Designing a nanobody against a DUF2294 family protein

This site on a DUF2294 family protein from Thermoleophilia mixes nonpolar side chains with charges of both signs, spread over helices, a strand and several loops. A binder has to cover the greasy patches while leaving the neighboring polar groups either paired or in water.

Target sequence: MTRELERIQGGELLAAISNAMVRLRKEHAGKGPTEAKTYWAGDDMLIVLMGGGYTAAEETLYQEGRGDTVRHSRQAFQDVLEGRMREIIGDMTRREVVAFMSASHQSPDLALEVFVLAPTESDSPTTARDQTSPEG

Starting nanobody: QVQLVESGGGLVQAGGSLRLSCAASGSISSTYGEGWYRQAPGKQRELVAAIFGGGYTNYADSVKGRFTISRDNAKNTVYLQMNSLKPGDTAVYYCNLNRFSRGRTEAYWGQGTQVTVSS

Predicted structure:
């Protein structure tokens, strides 16, 4: 297996999660983030960082010194969407989501979502653990 | 150890259809995703379609609307239905399976099946 194919292979789930989260935000808020990236943190945590999602109304509130209102509104929105986001992650990874945490940052516009997953069981000592590539 | 057996390739005229199958066996309990890749002579291997838990899918732009990936969980088999085939779809198609082991990912590949689309 070439390094390029391995990188593409390892990133397909993460890219699919980013796309699903962007779509969810767009469907519920009318505007989705312009940037999204998903990372593994260790073996059991997924981190989704999204940016560029301020609506015109939110931008106006920030320009007028009301960023606290936007932050509180965004936290409430995250709380409303928690169940849907946990379901997506659980379905896509086929792993239990045991915790969800979220935060937002202003200037720059960033939203953070963290999913803690139940650990996977290790294979038994008699089960082969193997990464193989197709023959070229 | 995971074993993947592909079938369903062959020669077909442009506009025709084929269905590829990939049966998985072995240590597959923590599978999170399967997919199909293809490689034409002189080209890099490219993703064709992937399927994840919950039926979430991803397709290469060049096959959207023509190809459909699906999974039969009871048979541990992934399918690629290929419709409206074009000569440019000619390639060796590889089945791929990805699973977690202790939270890390492991990737497995079939040996490939030839698809040839005649004009």
């Amino acid at each position: 297996m070439t390094r390029e194919l391995e990188r593409i292979q390892g990133g397909e789930l993460l890219a699919a999660i980013s796309n699903a989260m962007v779509r969810l935000r767009k469907e519920h808020a009318g505007k989705g983030p312009t940037e999204a990236k998903t990372y593994w943190a260790g073996d059991d945590m997924l981190i989704v960082l999204m940016g560029g999602g301020y609506t015109a109304a939110e931008e106006t509130l920030y320009q007028e010194g009301r960023g606290d209102t936007v932050r509180h509104s965004r936290q409430a929105f995250q709380d409303v969407l928690e169940g849907r986001m946990r379901e997506i992650i659980g379905d896509m990874t086929r792993r239990e989501v045991v915790a969800f945490m979220s935060a937002s940052h202003q200037s720059p516009d960033l939203a953070l979502e963290v999913f803690v997953l139940a650990p996977t069981e290790s294979d038994s000592p008699t089960t082969a653990r193997d990464q193989t590539s197709p023959e070229g | 150890q995971v074993q993947l057996v592909e079938s369903g390739g062959g020669l077909v005229q442009a506009g025709g259809s084929l269905r590829l199958s990939c049966a998985a066996s072995g240590s597959i309990s923590s599978t999170y995703g399967e997919g199909w890749y293809r490689q034409a002579p002189g080209k890099q291997r490219e993703l064709v379609a992937a399927i994840f838990g919950g039926g979430y899918t991803n397709y290469a732009d060049s096959v959207k609307g023509r190809f459909t990936i699906s999974r039969d969980n009871a048979k541990n088999t992934v399918y690629l239905q290929m419709n409206s085939l074009k000569p440019g779809d000619t390639a060796v198609y590889y089945c791929n399976l990805n699973r977690f082991s202790r939270g890390r990912t492991e990737a497995y590949w079939g040996q490939g099946t030839q698809v040839t689309v005649s004009s």

All structures and binding effects here are computed, not measured in a laboratory. Numbering runs sequentially along each chain rather than by an antibody scheme. Each candidate mutates the parent, the best nanobody so far.

Candidate 1. Tyr32Leu + Arg102Gly replaces a CDR1 ring resting on target Leu13 and Thr93, and a CDR3 arginine grazing target Thr120 through Ser122. It ranks far lower, with no reliable binding pose. Leucine may cover the patch poorly, or glycine may loosen CDR3.

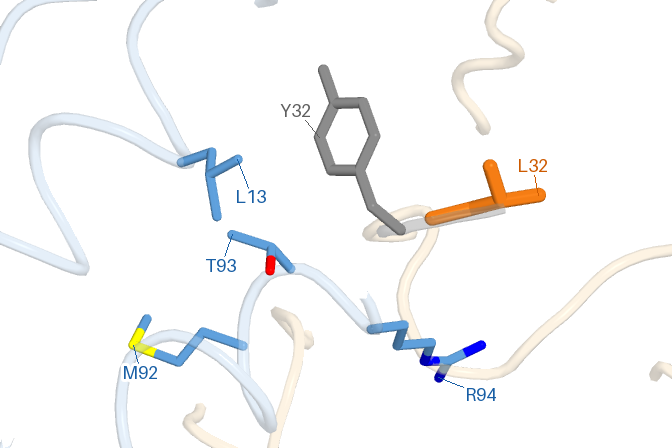
Tyr32Leu is overlaid on the parent's pose, old side chain gray and new orange, with target Leu13, Met92, Thr93 and Arg94 in blue. In every panel, a dashed line is a polar contact in that particular model; a bond that most other predictions lack is treated as absent in the text.

Candidate 2. In Gly53His + Ser101Tyr, the CDR2 glycine shares a backbone hydrogen bond with target Met92, while the CDR3 serine brushes target Asp123. The pair is computed to be strongly unfavorable. The nanobody cannot be placed confidently, perhaps because so close a backbone approach leaves no room for histidine.

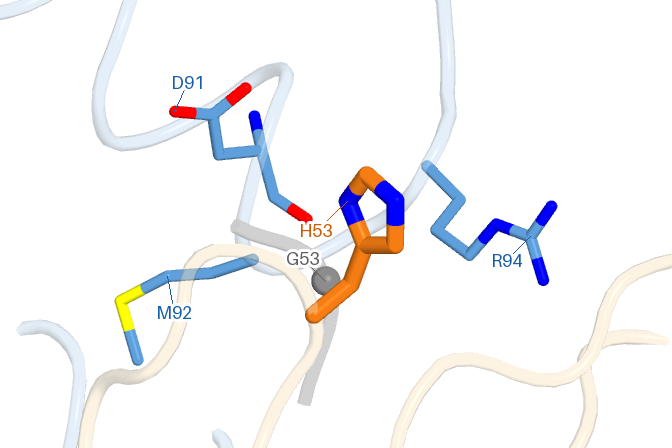
Gly53His is shown with target Asp91, Met92 and Arg94.

Candidate 3. Tyr32Leu + Gly103Asn changes the ring over target Leu13 and Thr93, along with a CDR3 glycine whose backbone hydrogen-bonds to target Thr120. The predicted loss is large, and no convincing pose emerges. Suspicion falls on Tyr32Leu, shared with candidate 1, though neither candidate isolates it.

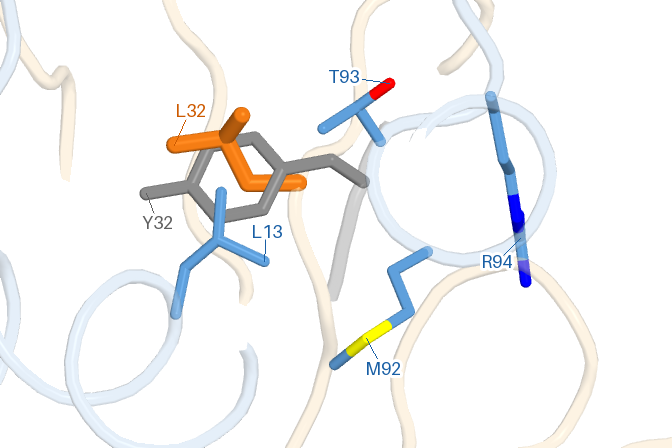
Tyr32Leu is overlaid on the parent's pose near target Leu13 and Thr93.

Candidate 4. Arg99Trp + Thr105Gln alters CDR3, where the arginine forms a salt bridge with target Asp123 and the threonine has no steady partner. It ranks higher and becomes the parent. Trp99 lies against target Leu5, and Gln105 lightly meets target Glu6 through Ile8 and Trp40. The pose shifts: binder Phe52 reaches target Met92 and binder Tyr108 reaches target Arg3, while binder Gly53 loses its backbone bond and binder Tyr37 its packing against target Gln9. New nonpolar contact plausibly outweighs the salt bridge, but neither mutation can take sole credit.

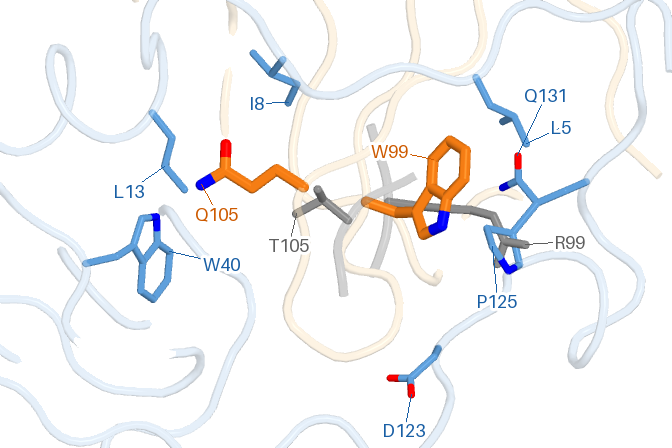
Arg99Trp + Thr105Gln is shown near target Leu5, Ile8, Trp40 and Asp123, with the old binder overlaid on the new pose.

Candidate 5. Phe52Leu + Phe100Tyr changes a CDR2 ring covering target Glu12, Leu13, Ala16 and Met92, and a CDR3 ring against target Trp40 and Arg95. This ranks far worse and yields no dependable pose. Leucine may underfill the first site, or the added hydroxyl may be costly to bury in the second.

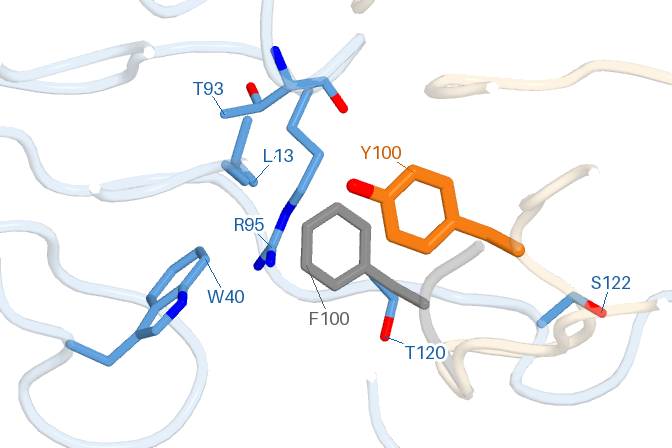
Phe100Tyr is overlaid on the parent's pose among target Trp40, Thr93 and Arg95.

Candidate 6. Ser30Pro + Phe100Leu involves a CDR1 serine without lasting contacts and the ring beside target Trp40 and Arg95. A large predicted loss follows, with the pose unresolved. Leucine lacks the flat face that probably suits those neighbors, although proline could also distort CDR1.

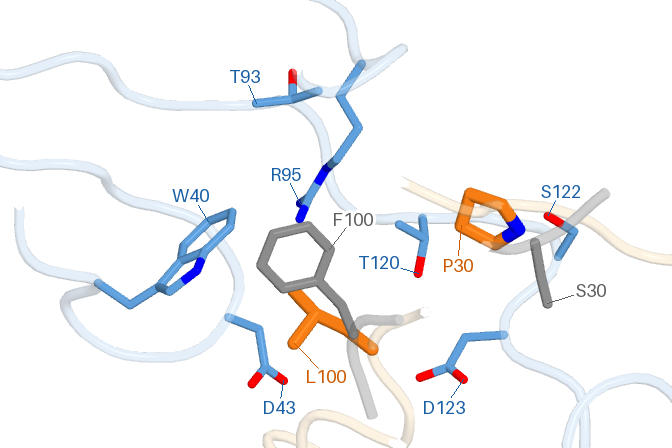
Ser30Pro + Phe100Leu is shown with target Trp40, Thr93, Arg95 and Thr120.

Candidate 7. Asn98Lys + Arg102Lys changes CDR3 residues in glancing contact, the asparagine with target Ile8 and the arginine with target Asp43 and Thr120. It is computed to be strongly favorable and is carried forward. Lys98 packs against target Ile8, and the Lys102 backbone hydrogen-bonds to target Thr120. Binder Gln105 gains a bond to the backbone of target Gln9, while framework Arg45 pairs with target Glu6 but also nears the like-charged target Arg3. The gain seems to reflect better seating of the whole loop.

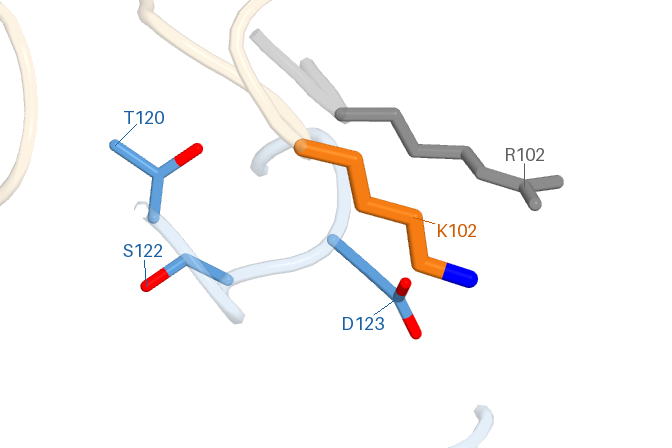
Arg102Lys appears beside target Thr120, Ser122 and Asp123.

Candidate 8. In Gly54Asp + Tyr108Leu, the CDR2 glycine skims target Asp91, and the CDR3 tyrosine lies along target Thr2 through Leu5, hydrogen-bonding to Thr2. The candidate ranks far lower. Leu108 only brushes target Arg3, and binder Gln105 loses its bond to target Gln9. Asp54 forms a salt bridge with target Arg94 but sits close to Asp91, where repulsion may outweigh that pairing.

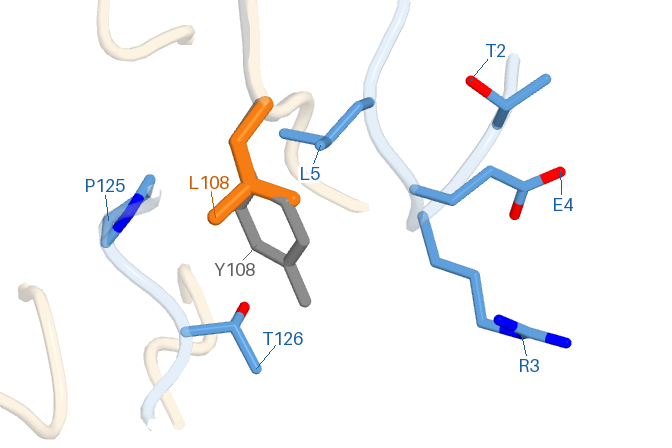
Tyr108Leu is shown with target Thr2, Arg3, Glu4 and Leu5.

Candidate 9. Ser27Ile + Tyr108Ala replaces that same tyrosine and a CDR1 serine just touching target Pro125. It ranks about level, so the parent stays. Ile27 finds no steady partner, Ala108 merely grazes target Leu5, and the bond from binder Gln105 to target Gln9 goes again. The tyrosine's contacts thus look dispensable, which points to Asp54 as the likelier problem in candidate 8.

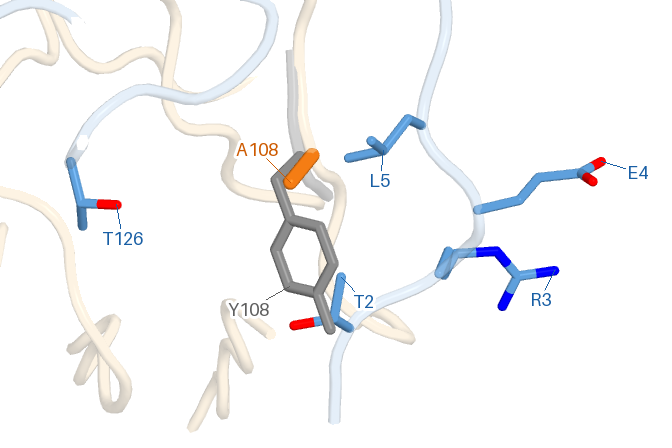
Tyr108Ala is shown along target Thr2 through Leu5.

Candidate 10. Phe52Val + Arg104Glu changes the ring over target Glu12, Leu13, Ala16 and Met92, and a CDR3 arginine lying against the like-charged target Arg7. The predicted loss is large, leaving no trustworthy pose. Glutamate should complement that arginine, so the missing ring is the more plausible cause.

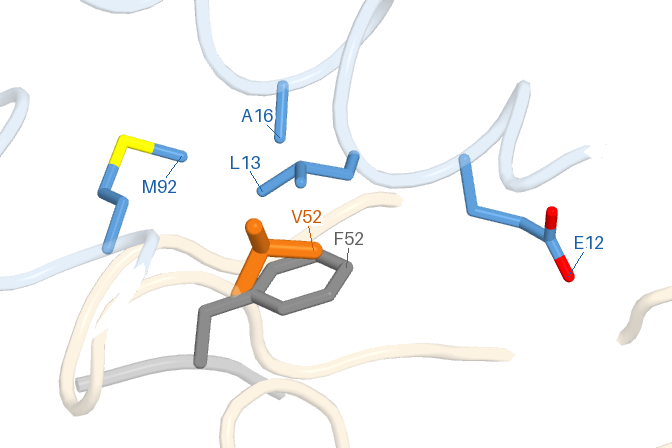
Phe52Val is overlaid on the parent's pose against target Glu12, Leu13, Ala16 and Met92.

Candidate 11. Lys102Arg + Gln105Thr returns both positions to their starting residues. The lysine's backbone bonds to target Thr120; the glutamine packs and pairs backbones with target Ile8 and bonds to target Gln9. This ranks worse. Thr105 keeps the Ile8 contacts and adds target Gly10, and binder Asn58 bonds to the backbone of target Glu12. However, the Thr120 and Gln9 bonds disappear, as does packing by binder Lys98 and Trp109. Since candidate 9 tolerates losing the Gln9 bond, the other losses may matter more.

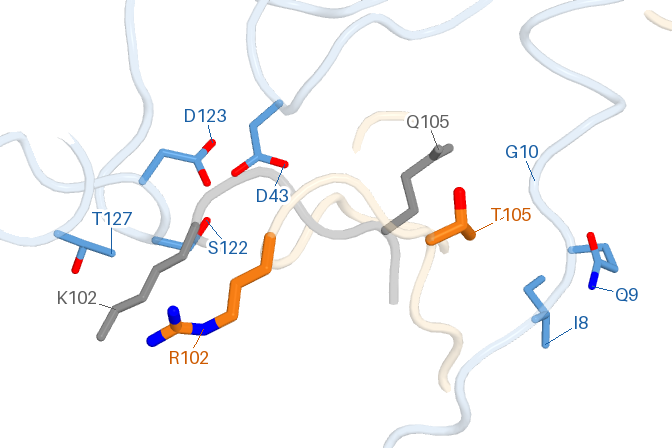
Lys102Arg + Gln105Thr appears with target Ile8, Gln9, Gly10, Asp43 and Ser122.

Candidate 12. Tyr56Met + Gln105Asn swaps a CDR2 ring spanning target Ala20, Ile88 and Met92, and shortens the glutamine beside target Ile8 and Gln9. It is computed to be strongly unfavorable. Asn105 behaves much like threonine, while Met56 reaches only Met92. Binder Tyr32 leaves target Thr93 and Arg94, and binder Tyr37 loses a hydrogen bond to target Glu12, although binder Glu34 gains a salt bridge to Arg94. Poorer coverage of the helical patch probably unsettles neighboring contacts.

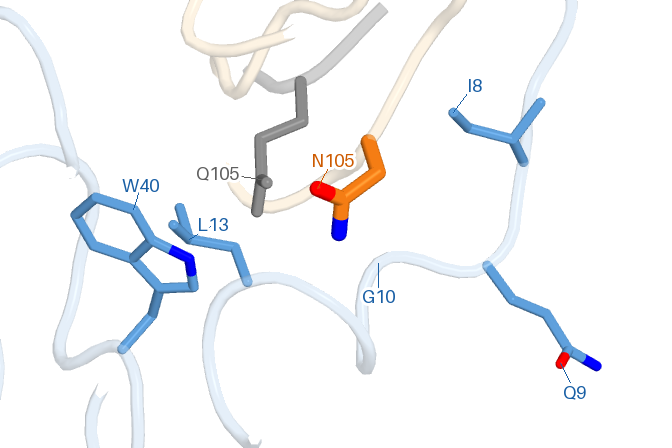
Gln105Asn is shown with target Ile8, Gln9 and Gly10.

Candidate 13. Phe100Val + Glu106Lys replaces the ring among target Trp40, Thr93, Arg95 and Thr120, and a CDR3 glutamate skirting target Leu5 through Ile8 and Ser124. It ranks far lower, without a credible pose. Valine is probably too short for the ring's site, and lysine may also be repelled by target Arg7.

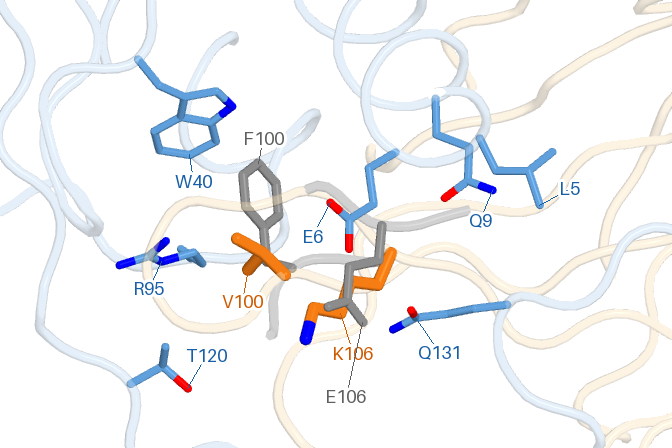
Phe100Val + Glu106Lys appears with target Leu5, Glu6, Trp40 and Arg95.

Candidate 14. Thr31Asp + Tyr56Lys puts charges at a CDR1 position brushing target Arg94 and at the ring covering target Ala20, Ile88 and Met92. The result is a large predicted loss. No pose is reliable enough to show why, but lysine's charge seems ill suited to that nonpolar patch.

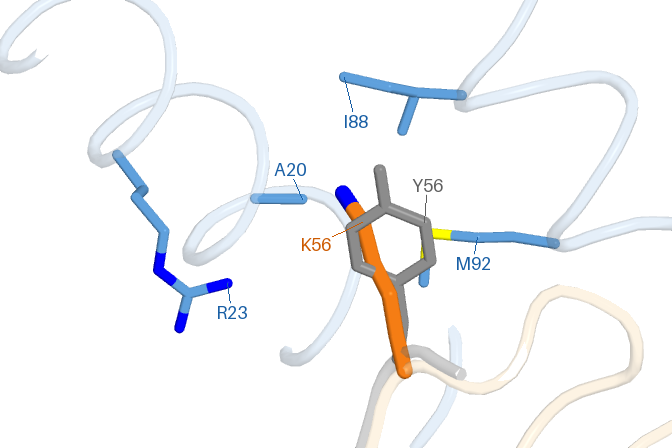
Tyr56Lys is overlaid on the parent's pose near target Ala20, Arg23, Ile88 and Met92.

Candidate 15. Tyr56Val + Gln105Ile substitutes branched nonpolar residues for the same ring and for the glutamine alongside target Ile8 and Gln9. It ranks far worse, and placement is uncertain. Hydrophobicity alone may not replace tyrosine's reach, though every substitution at position 56 comes with a second mutation.

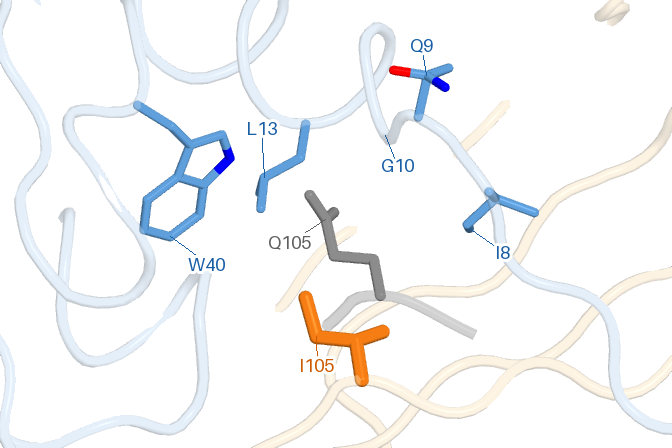
Gln105Ile is overlaid on the parent's pose beside target Ile8, Gln9 and Gly10.

Candidate 16. In Asn58Tyr + Ser101Val, the CDR2 asparagine lightly touches target Glu12, Ala15, Ala16 and Asn19, and the CDR3 serine grazes target Thr120, Ser122 and Ser124. A predicted gain makes this the parent. Tyr58 settles onto Glu12, Ala15 and Ala16, whereas Val101 makes only faint contacts. Binder Glu106 gains packing against target Glu6, while binder Tyr37 and Trp109 lose some of theirs. The small alanines plausibly leave room for a ring to lie along the helix, although Tyr58 is not tested alone.

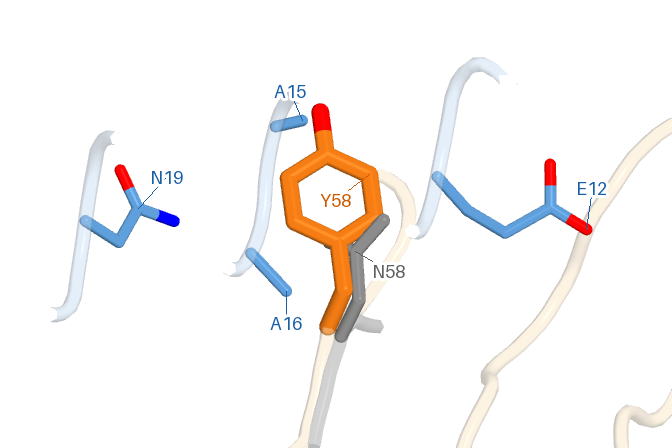
Asn58Tyr is shown with target Glu12, Ala15, Ala16 and Asn19.

Candidate 16 is the best overall, carrying Asn58Tyr + Asn98Lys + Arg99Trp + Ser101Val + Arg102Lys + Thr105Gln. It ranks far better than the start, and its interface is predicted with confidence.

Final nanobody: QVQLVESGGGLVQAGGSLRLSCAASGSISSTYGEGWYRQAPGKQRELVAAIFGGGYTYYADSVKGRFTISRDNAKNTVYLQMNSLKPGDTAVYYCNLKWFVKGRQEAYWGQGTQVTVSS

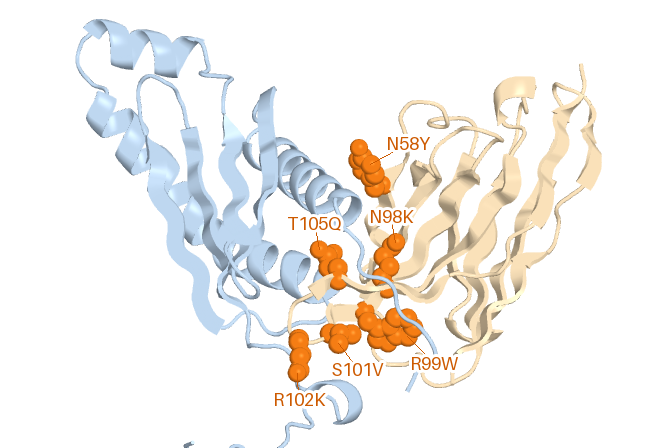
The final complex shows the target in pale blue and the binder in pale orange, with side chains that differ from the start as orange spheres.

The predictions favor aromatic coverage of this target's nonpolar patches: binder Tyr32, Phe52, Tyr56 and Tyr58 over the helices, and Phe100 against target Trp40 and Arg95. They also favor a CDR3 that follows the target's N-terminal loop, with Trp99 on target Leu5, Gln105 and Ala107 pairing backbones with target Ile8 and Glu6, and Lys98 both packing against Ile8 and forming a salt bridge with target Glu12. Binder Lys102 and Gly103 hold target Thr120 through their backbones, while position 108 appears not to need a ring. With the caution that all mutations come in pairs, the predictions argue against shrinking the rings at binder positions 32, 52, 56 and 100, adding bulk at 53, or placing an acid at 54 beside target Asp91.